Substitutions in a minibinder against a DUF6593 domain-containing protein

The target was a DUF6593 domain-containing protein: MPNTSIVLYQFGVDPFNARYEDAEGRPAFTLSLAAEAPNLVIRLARDVTWAQLHPAIMGPANAFFYFGPRNAAGYIVYGNNRVNVPMPYLTRQQREGSQSRYFTTQSGKVYKWRIASQQMECTDGRNTVATWEQGSPDEEVDARLTIKSHGLPIITEIVTTLILNRMARELNW

The starting minibinder was: MKQFSEEELEAWAEILEQAKKDPEFKKEFNKLHLKIFEKQKKNSDLTDYDNFFDFESDLLKAALKVLKKRKKK

This is the structural model for those sequences.
Amino acid sequence: MPNTSIVLYQFGVDPFNARYEDAEGRPAFTLSLAAEAPNLVIRLARDVTWAQLHPAIMGPANAFFYFGPRNAAGYIVYGNNRVNVPMPYLTRQQREGSQSRYFTTQSGKVYKWRIASQQMECTDGRNTVATWEQGSPDEEVDARLTIKSHGLPIITEIVTTLILNRMARELNW
Amino acid sequence: MKQFSEEELEAWAEILEQAKKDPEFKKEFNKLHLKIFEKQKKNSDLTDYDNFFDFESDLLKAALKVLKKRKKK
Repeated sequence: MPNTSIVLYQFGVDPFNARYEDAEGRPAFTLSLAAEAPNLVIRLARDVTWAQLHPAIMGPANAFFYFGPRNAAGYIVYGNNRVNVPMPYLTRQQREGSQSRYFTTQSGKVYKWRIASQQMECTDGRNTVATWEQGSPDEEVDARLTIKSHGLPIITEIVTTLILNRMARELNW
Repeated sequence: MKQFSEEELEAWAEILEQAKKDPEFKKEFNKLHLKIFEKQKKNSDLTDYDNFFDFESDLLKAALKVLKKRKKK
């Protein structure tokens, strides 16, 4: 049985302000500003109608990025304040300079993003569950996120940690 | 609502700048973040801004102590 994938197209180069659409142009994930004062709060929303098209999708429909002062690392809240996790825990390195950043899902499984200049690969150890690839300057989309069927049950956590690691790179964490 | 003074915000800026340029300080700062977050999470709802401010205040104080020790070397 062939392994099917979903492709999401990223619009926006700013990791703090982007949206993701499927191949039909349906909104899938959207970042929006939830608060600016006293500290930055950004909301990642998964579109309900889009998610209903993919029965394997599970987990929270929202993630909130609560930053500290001057955009210091803060914490993530999944769903409506049911789970909060410190940002450094979701961007762990085993050693300085490593291109691998680890996260743990709500189910307790450990995944990692392997981060290069124009691409990022999420693995559960041996198997790729998602890849992010920067688009070329000639393309209308700014990036592509390909998610394998095995990644769909944790898709919100994959997208959340993708965005967090893109933020971490920009903020030089 | 609790707020950091301008002097404290400048201290935050210095902490973040040092974390960018000193990998060992960054590692220590991240460990402090995780340790203090877990302690405060057990005692308070960190989605309440005043409780989150207290967490940030504790983290700033701890990070400044580490930075002072490193500058003496």

All structures and effects on binding described here were computed, so they are plausible estimates rather than measurements.

1. The first step substituted F to Y at position 4 of the binder, and the predicted consequence was greatly weakened binding. In the starting design, which served as the first baseline, this loop residue rested against target P69. With tyrosine, the binder could not be placed reliably, which suggested that the added hydroxyl was poorly accommodated beside the nonpolar proline ring.

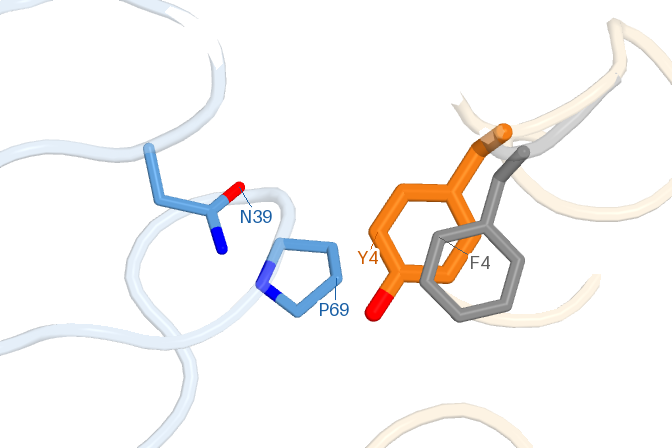
F to Y at position 4, overlaid on the baseline pose, with the old side chain gray, the new one orange, and target N39 and P69 blue. Only one of the repeated predictions is pictured each time, with dashes for its possible hydrogen bonds; a bond that most other predictions lack is treated as absent in the text.

2. In the variant with L to I at position 46, the binder's modelled hold on the target was stronger. This loop residue kept its backbone hydrogen bond to target Y75 and gained packing against target Y75 and N84. Isoleucine branches closer to the backbone than leucine, which probably put its bulk within reach of both. The variant became the baseline.

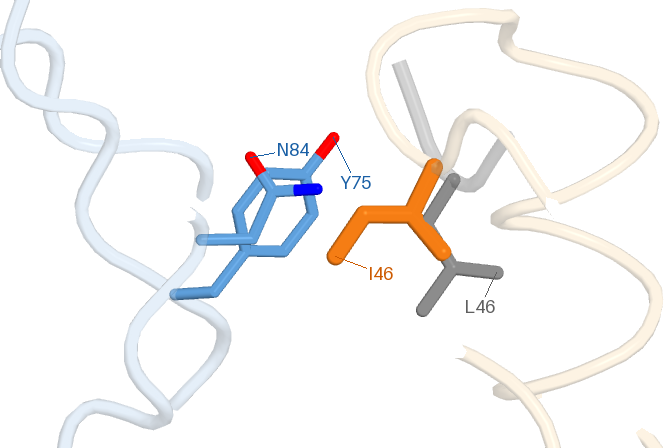
L to I at position 46, with target Y75 and N84.

3. For H to S at position 33, predicted affinity showed a steep decline from the baseline. In the binder's second helix, H33 had nestled against target A73, G74 and P88 and made a hydrogen bond to the backbone of G74. The variant had no dependable binding pose. Serine can form hydrogen bonds too, but it was probably too short to reach that backbone or fill the space left by the ring.

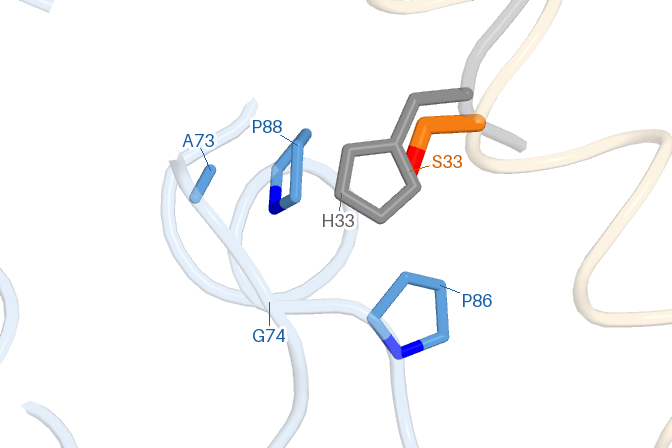
H to S at position 33, with target A73, G74, P86 and P88.

4. Combining L to F at position 16 with I to L at position 46 left a much weaker binder in the prediction. Binder L16, in the first helix, had lain against target R70 and A72, while binder I46 had met target Y75 and N84. The new complex was too uncertain to interpret. An aromatic ring may have crowded the first site, but the accompanying reversal of step 2 meant that neither substitution could be blamed alone.

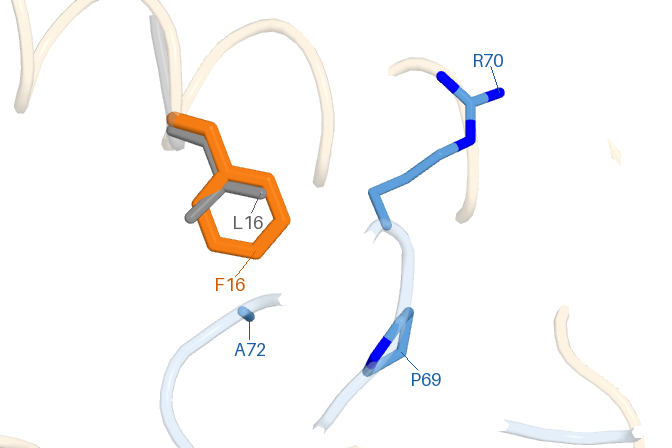
L to F at position 16, overlaid on the baseline pose, with target P69, R70 and A72.

5. The computed consequence of L to Q at position 9 was sharply weakened binding. Binder L9, in the first helix, had only grazed target P69 and R70. Glutamine kept a faint contact with R70, and binder A13 now leaned against that arginine. These small shifts did not explain so large a loss, though a polar side chain may have disturbed the binder's own packing.

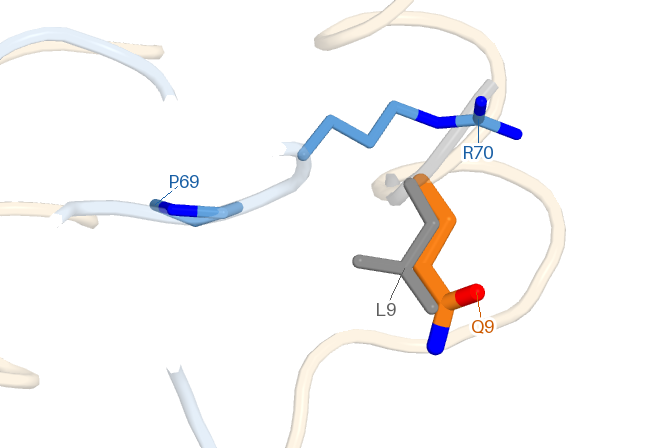
L to Q at position 9, with target P69 and R70.

6. With T to V at position 47, the binder's predicted hold was far weaker. The loop threonine had made only glancing contact with target Y66, Y75, V77 and N84, yet the variant could not be positioned with any certainty. Valine has nearly the same shape but carries a methyl in place of the hydroxyl, so that polar group may have helped the loop keep its conformation.

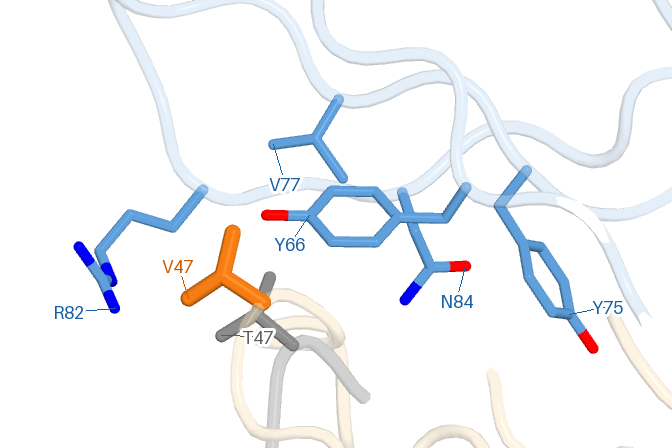
T to V at position 47, with target Y66, Y75, V77, R82 and N84.

7. For K to R at position 20 together with E to I at position 56, expected affinity fell far below the baseline. Binder K20, in the first helix, had touched target N172. Binder E56, in the third, had formed a hydrogen bond with target N39 and rested against P69. No trustworthy pose remained. An isoleucine side chain cannot make that bond, a plausible cause, although the two substitutions were not separated.

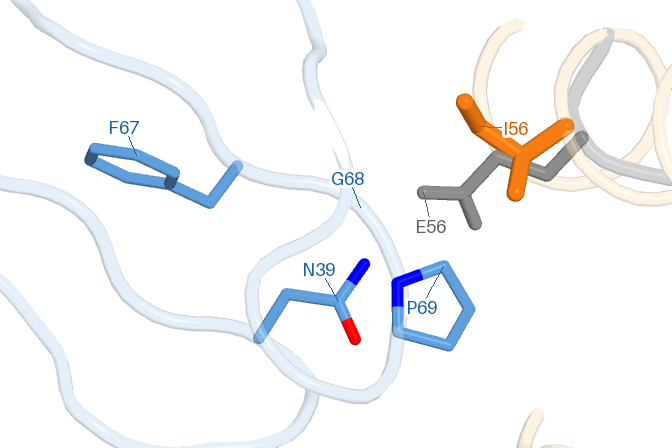
E to I at position 56, overlaid on the baseline pose, with target N39, F67, G68 and P69.

8. Substituting F to I at position 4 left the design a far weaker binder, as modelled. The baseline's contact with target P69 gave way to an uncertain placement of the whole binder. Together with step 1, this suggested that neither aromatic nor hydrophobic character was sufficient alone, and that the site suited the flat, wholly nonpolar ring of phenylalanine.

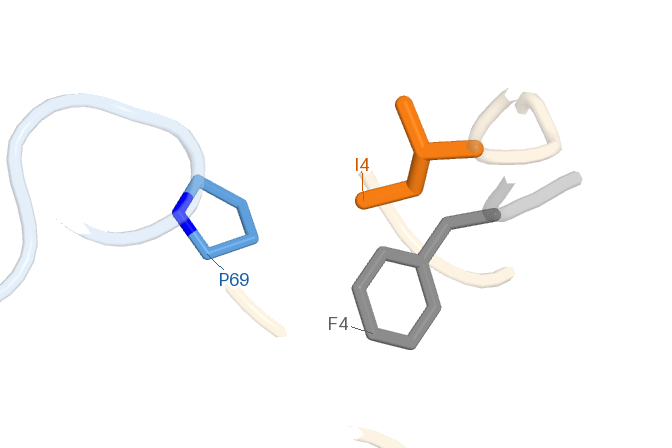
F to I at position 4, overlaid on the baseline pose, with target P69.

9. The substitution E to H at position 56 resulted in greatly weakened predicted binding. Glutamate had engaged target N39 and P69, whereas the histidine variant had no convincing arrangement on the target. Histidine is polar, but its ring probably could not reproduce the reach, charge or bonding geometry of the carboxylate. Unlike step 7, this step isolated position 56 as sensitive.

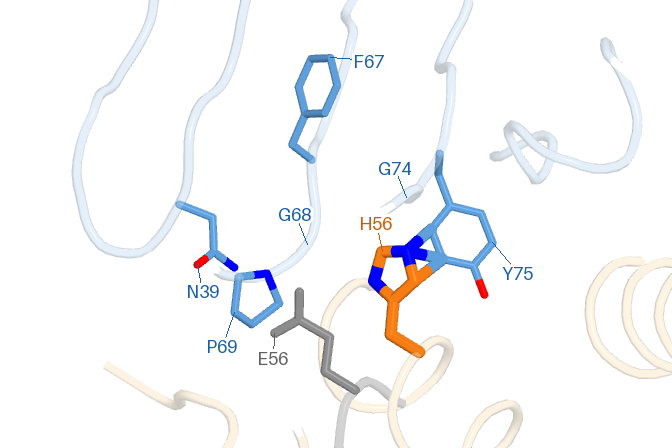
E to H at position 56, with target N39, F67, G68, P69, G74 and Y75.

10. In the variant with K to N at position 41, the binder's computed hold was essentially unchanged. In the baseline, this lysine in the second helix only brushed target N84, while asparagine formed a hydrogen bond with it. Such a bond may bring little net gain when both partners must give up bonds to water. The baseline kept K41.

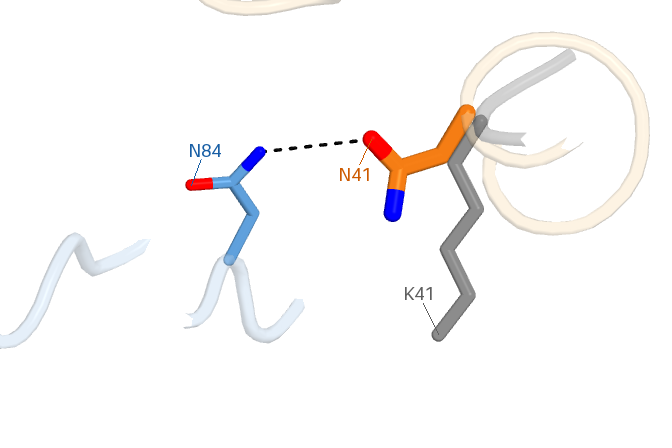
K to N at position 41, with target N84.

11. For L to M at position 16 paired with I to L at position 46, modelled affinity declined steeply. The baseline contacts, binder L16 with target R70 and A72 and binder I46 with target Y75 and N84, could no longer be traced in a reliable complex. Methionine is hydrophobic but more flexible than leucine and may have fitted less snugly. As in step 4, its effect was entangled with the reversal at position 46.

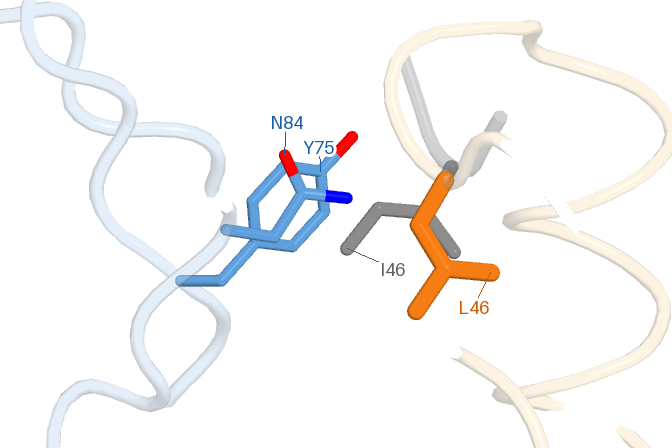
I to L at position 46, with target Y75 and N84.

12. Changing D to E at position 45 left a binder predicted to be much weaker. This loop aspartate had made no persistent contact with the target, yet lengthening it by one methylene group put the binding pose in doubt. The contacts offered no explanation. Aspartate often stabilizes turns by bonding to nearby backbone groups, so an effect on loop shape was one possibility.

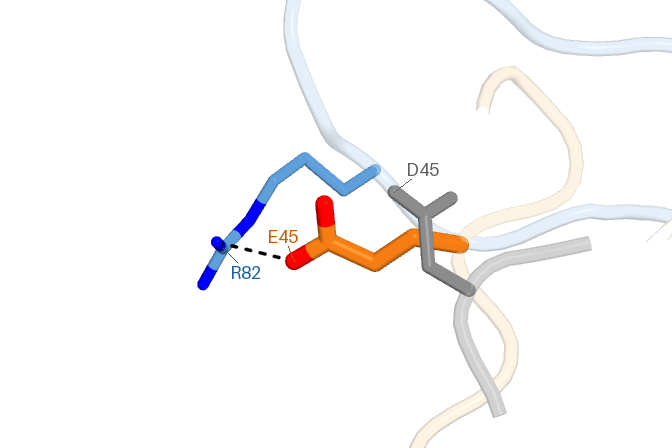
D to E at position 45, with target R82.

13. The joint consequence of H to L at position 33 and I to L at position 46 was severely weakened binding in the prediction. Binder H33 had fitted against target A73, G74 and P88, and binder I46 against target Y75 and N84, but the variant found no well-defined placement. Leucine could not supply histidine's hydrogen bond to the target G74 backbone. That reading agreed with step 3, although position 46 may also have contributed.

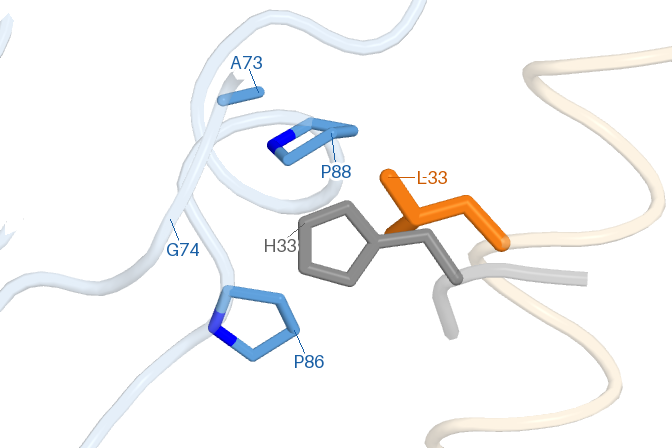
H to L at position 33, with target A73, G74, P86 and P88.

14. In the variant with F to D at position 37 and T to V at position 47, the expected hold on the target was far weaker. Binder F37, in the second helix, had covered target Y75 and P86, with binder T47 lightly touching the surface nearby. The variant's pose was unreliable. A small, charged aspartate seemed ill suited to those rings, but the valine had been enough for a large loss in step 6.

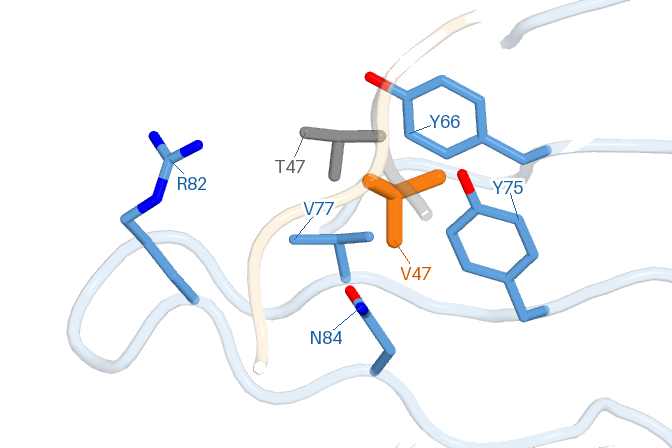
T to V at position 47, overlaid on the baseline pose, with target Y66, Y75, V77, R82 and N84.

15. For F to N at position 37, computed affinity dropped far below the baseline. Without the phenylalanine against target Y75 and P86, no credible binding arrangement emerged. This single substitution showed that even an uncharged polar residue could be costly here, probably because those tyrosine and proline rings needed a broad hydrophobic partner.

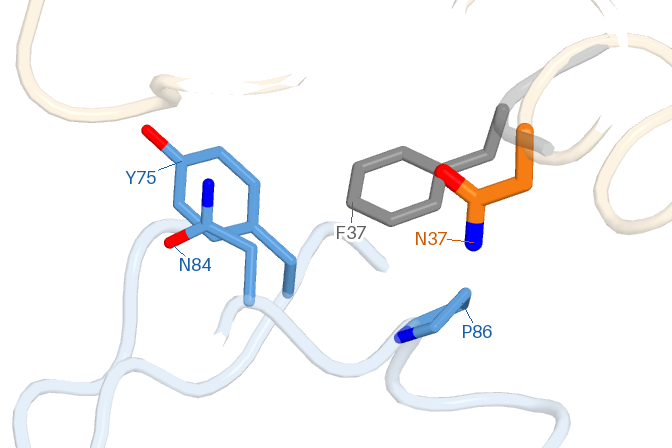
F to N at position 37, overlaid on the baseline pose, with target Y75, N84 and P86.

16. The substitution K to L at position 26 made the design a much weaker predicted binder. From the second helix, K26 had formed a salt bridge with target E96, lain along target W173 and donated a hydrogen bond to its backbone. The variant could not be seated with confidence. Leucine removed a possible repulsion from target R101, but losing the salt bridge and hydrogen bond apparently outweighed any relief.

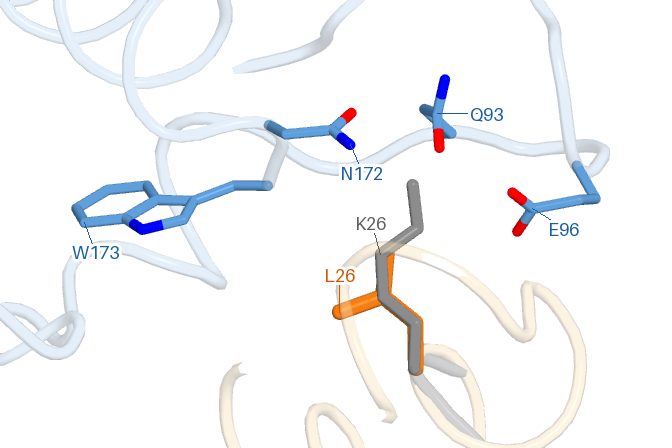
K to L at position 26, overlaid on the baseline pose, with target Q93, E96, N172 and W173.

17. The modelled consequence of A to E at position 13 was strengthened binding. Alanine, in the first helix, had scarcely reached target R70, whereas glutamate lay alongside it and formed a salt bridge. Binder L9 also settled against R70, while binder I46 lost its packing with target Y75. The added reach and complementary charge probably more than covered that loss. This variant, carrying E13 and I46, became the baseline.

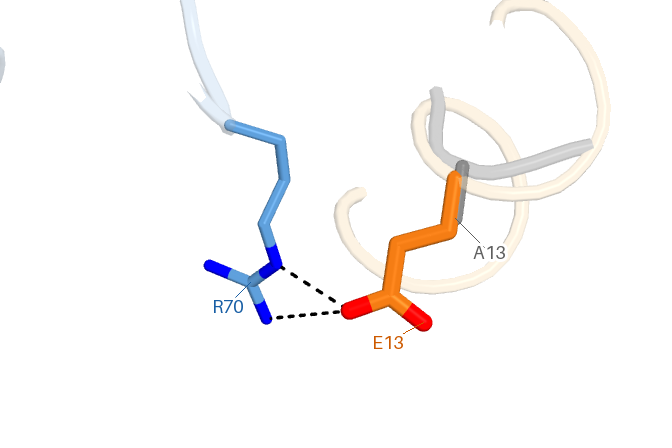
A to E at position 13, with target R70.

18. In the variant with F to Y at position 37 and V to I at position 66, the binder's predicted hold was stronger. Tyrosine preserved the ring contacts with target Y75 and P86 and added a hydrogen bond to target N84. Binder T47 gained packing against Y75, while binder I46 lost its packing against N84. Position 66, in the third helix, had no lasting target contact before or after. The new bond was a plausible explanation, but an effect of I66 within the binder could not be excluded. Both substitutions were kept.

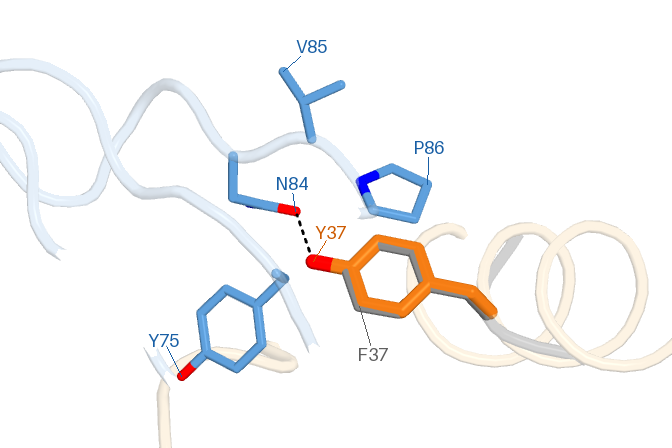
F to Y at position 37, with target Y75, N84, V85 and P86.

The best design came from step 18 and was predicted to bind far better than the start. It carried A to E at position 13, F to Y at position 37, L to I at position 46 and V to I at position 66.

Its sequence was: MKQFSEEELEAWEEILEQAKKDPEFKKEFNKLHLKIYEKQKKNSDITDYDNFFDFESDLLKAALKILKKRKKK

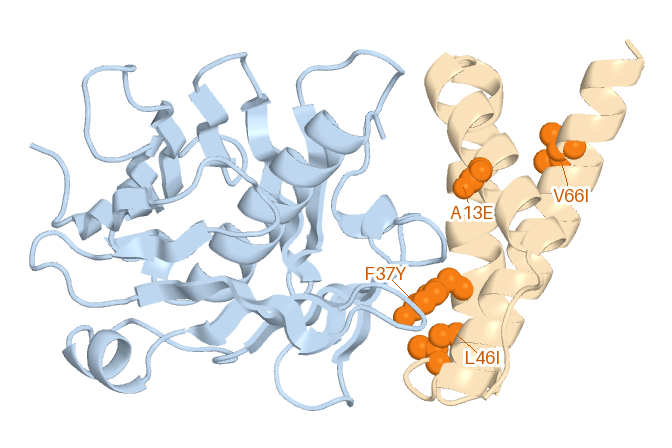
The whole final complex, with the target pale blue, the binder pale orange and the side chains that differ from the start as orange spheres.

Around target P69, R70 and A72, the predictions favored nonpolar packing supported by well-placed acidic residues. That meant phenylalanine at binder position 4, leucine at 9, glutamate at 13 to pair with target R70, and glutamate at 56 to bond with target N39. Binder W12 and L16 also covered this patch, although W12 was never varied and L16 was changed only alongside position 46.

Along target G74, Y75, N84, P86 and P88, the predictions favored rings that could both pack and form hydrogen bonds: histidine at binder position 33 and an aromatic residue at 37, where tyrosine did best in company with I66. At target E96 and W173, they favored the long, positively charged lysine at binder position 26. In the binder's loop they preferred D45, I46 and T47, even though the packing first gained by I46 did not persist.

The predictions argued against shrinking the interface rings, making position 9 polar, or replacing hydrogen-bonding side chains with purely nonpolar ones. Even conservative substitutions at binder positions 4, 45 and 47 were costly. The variants with better predicted binding kept the main ring contacts and polar anchors while adding a contact to a target residue already close by.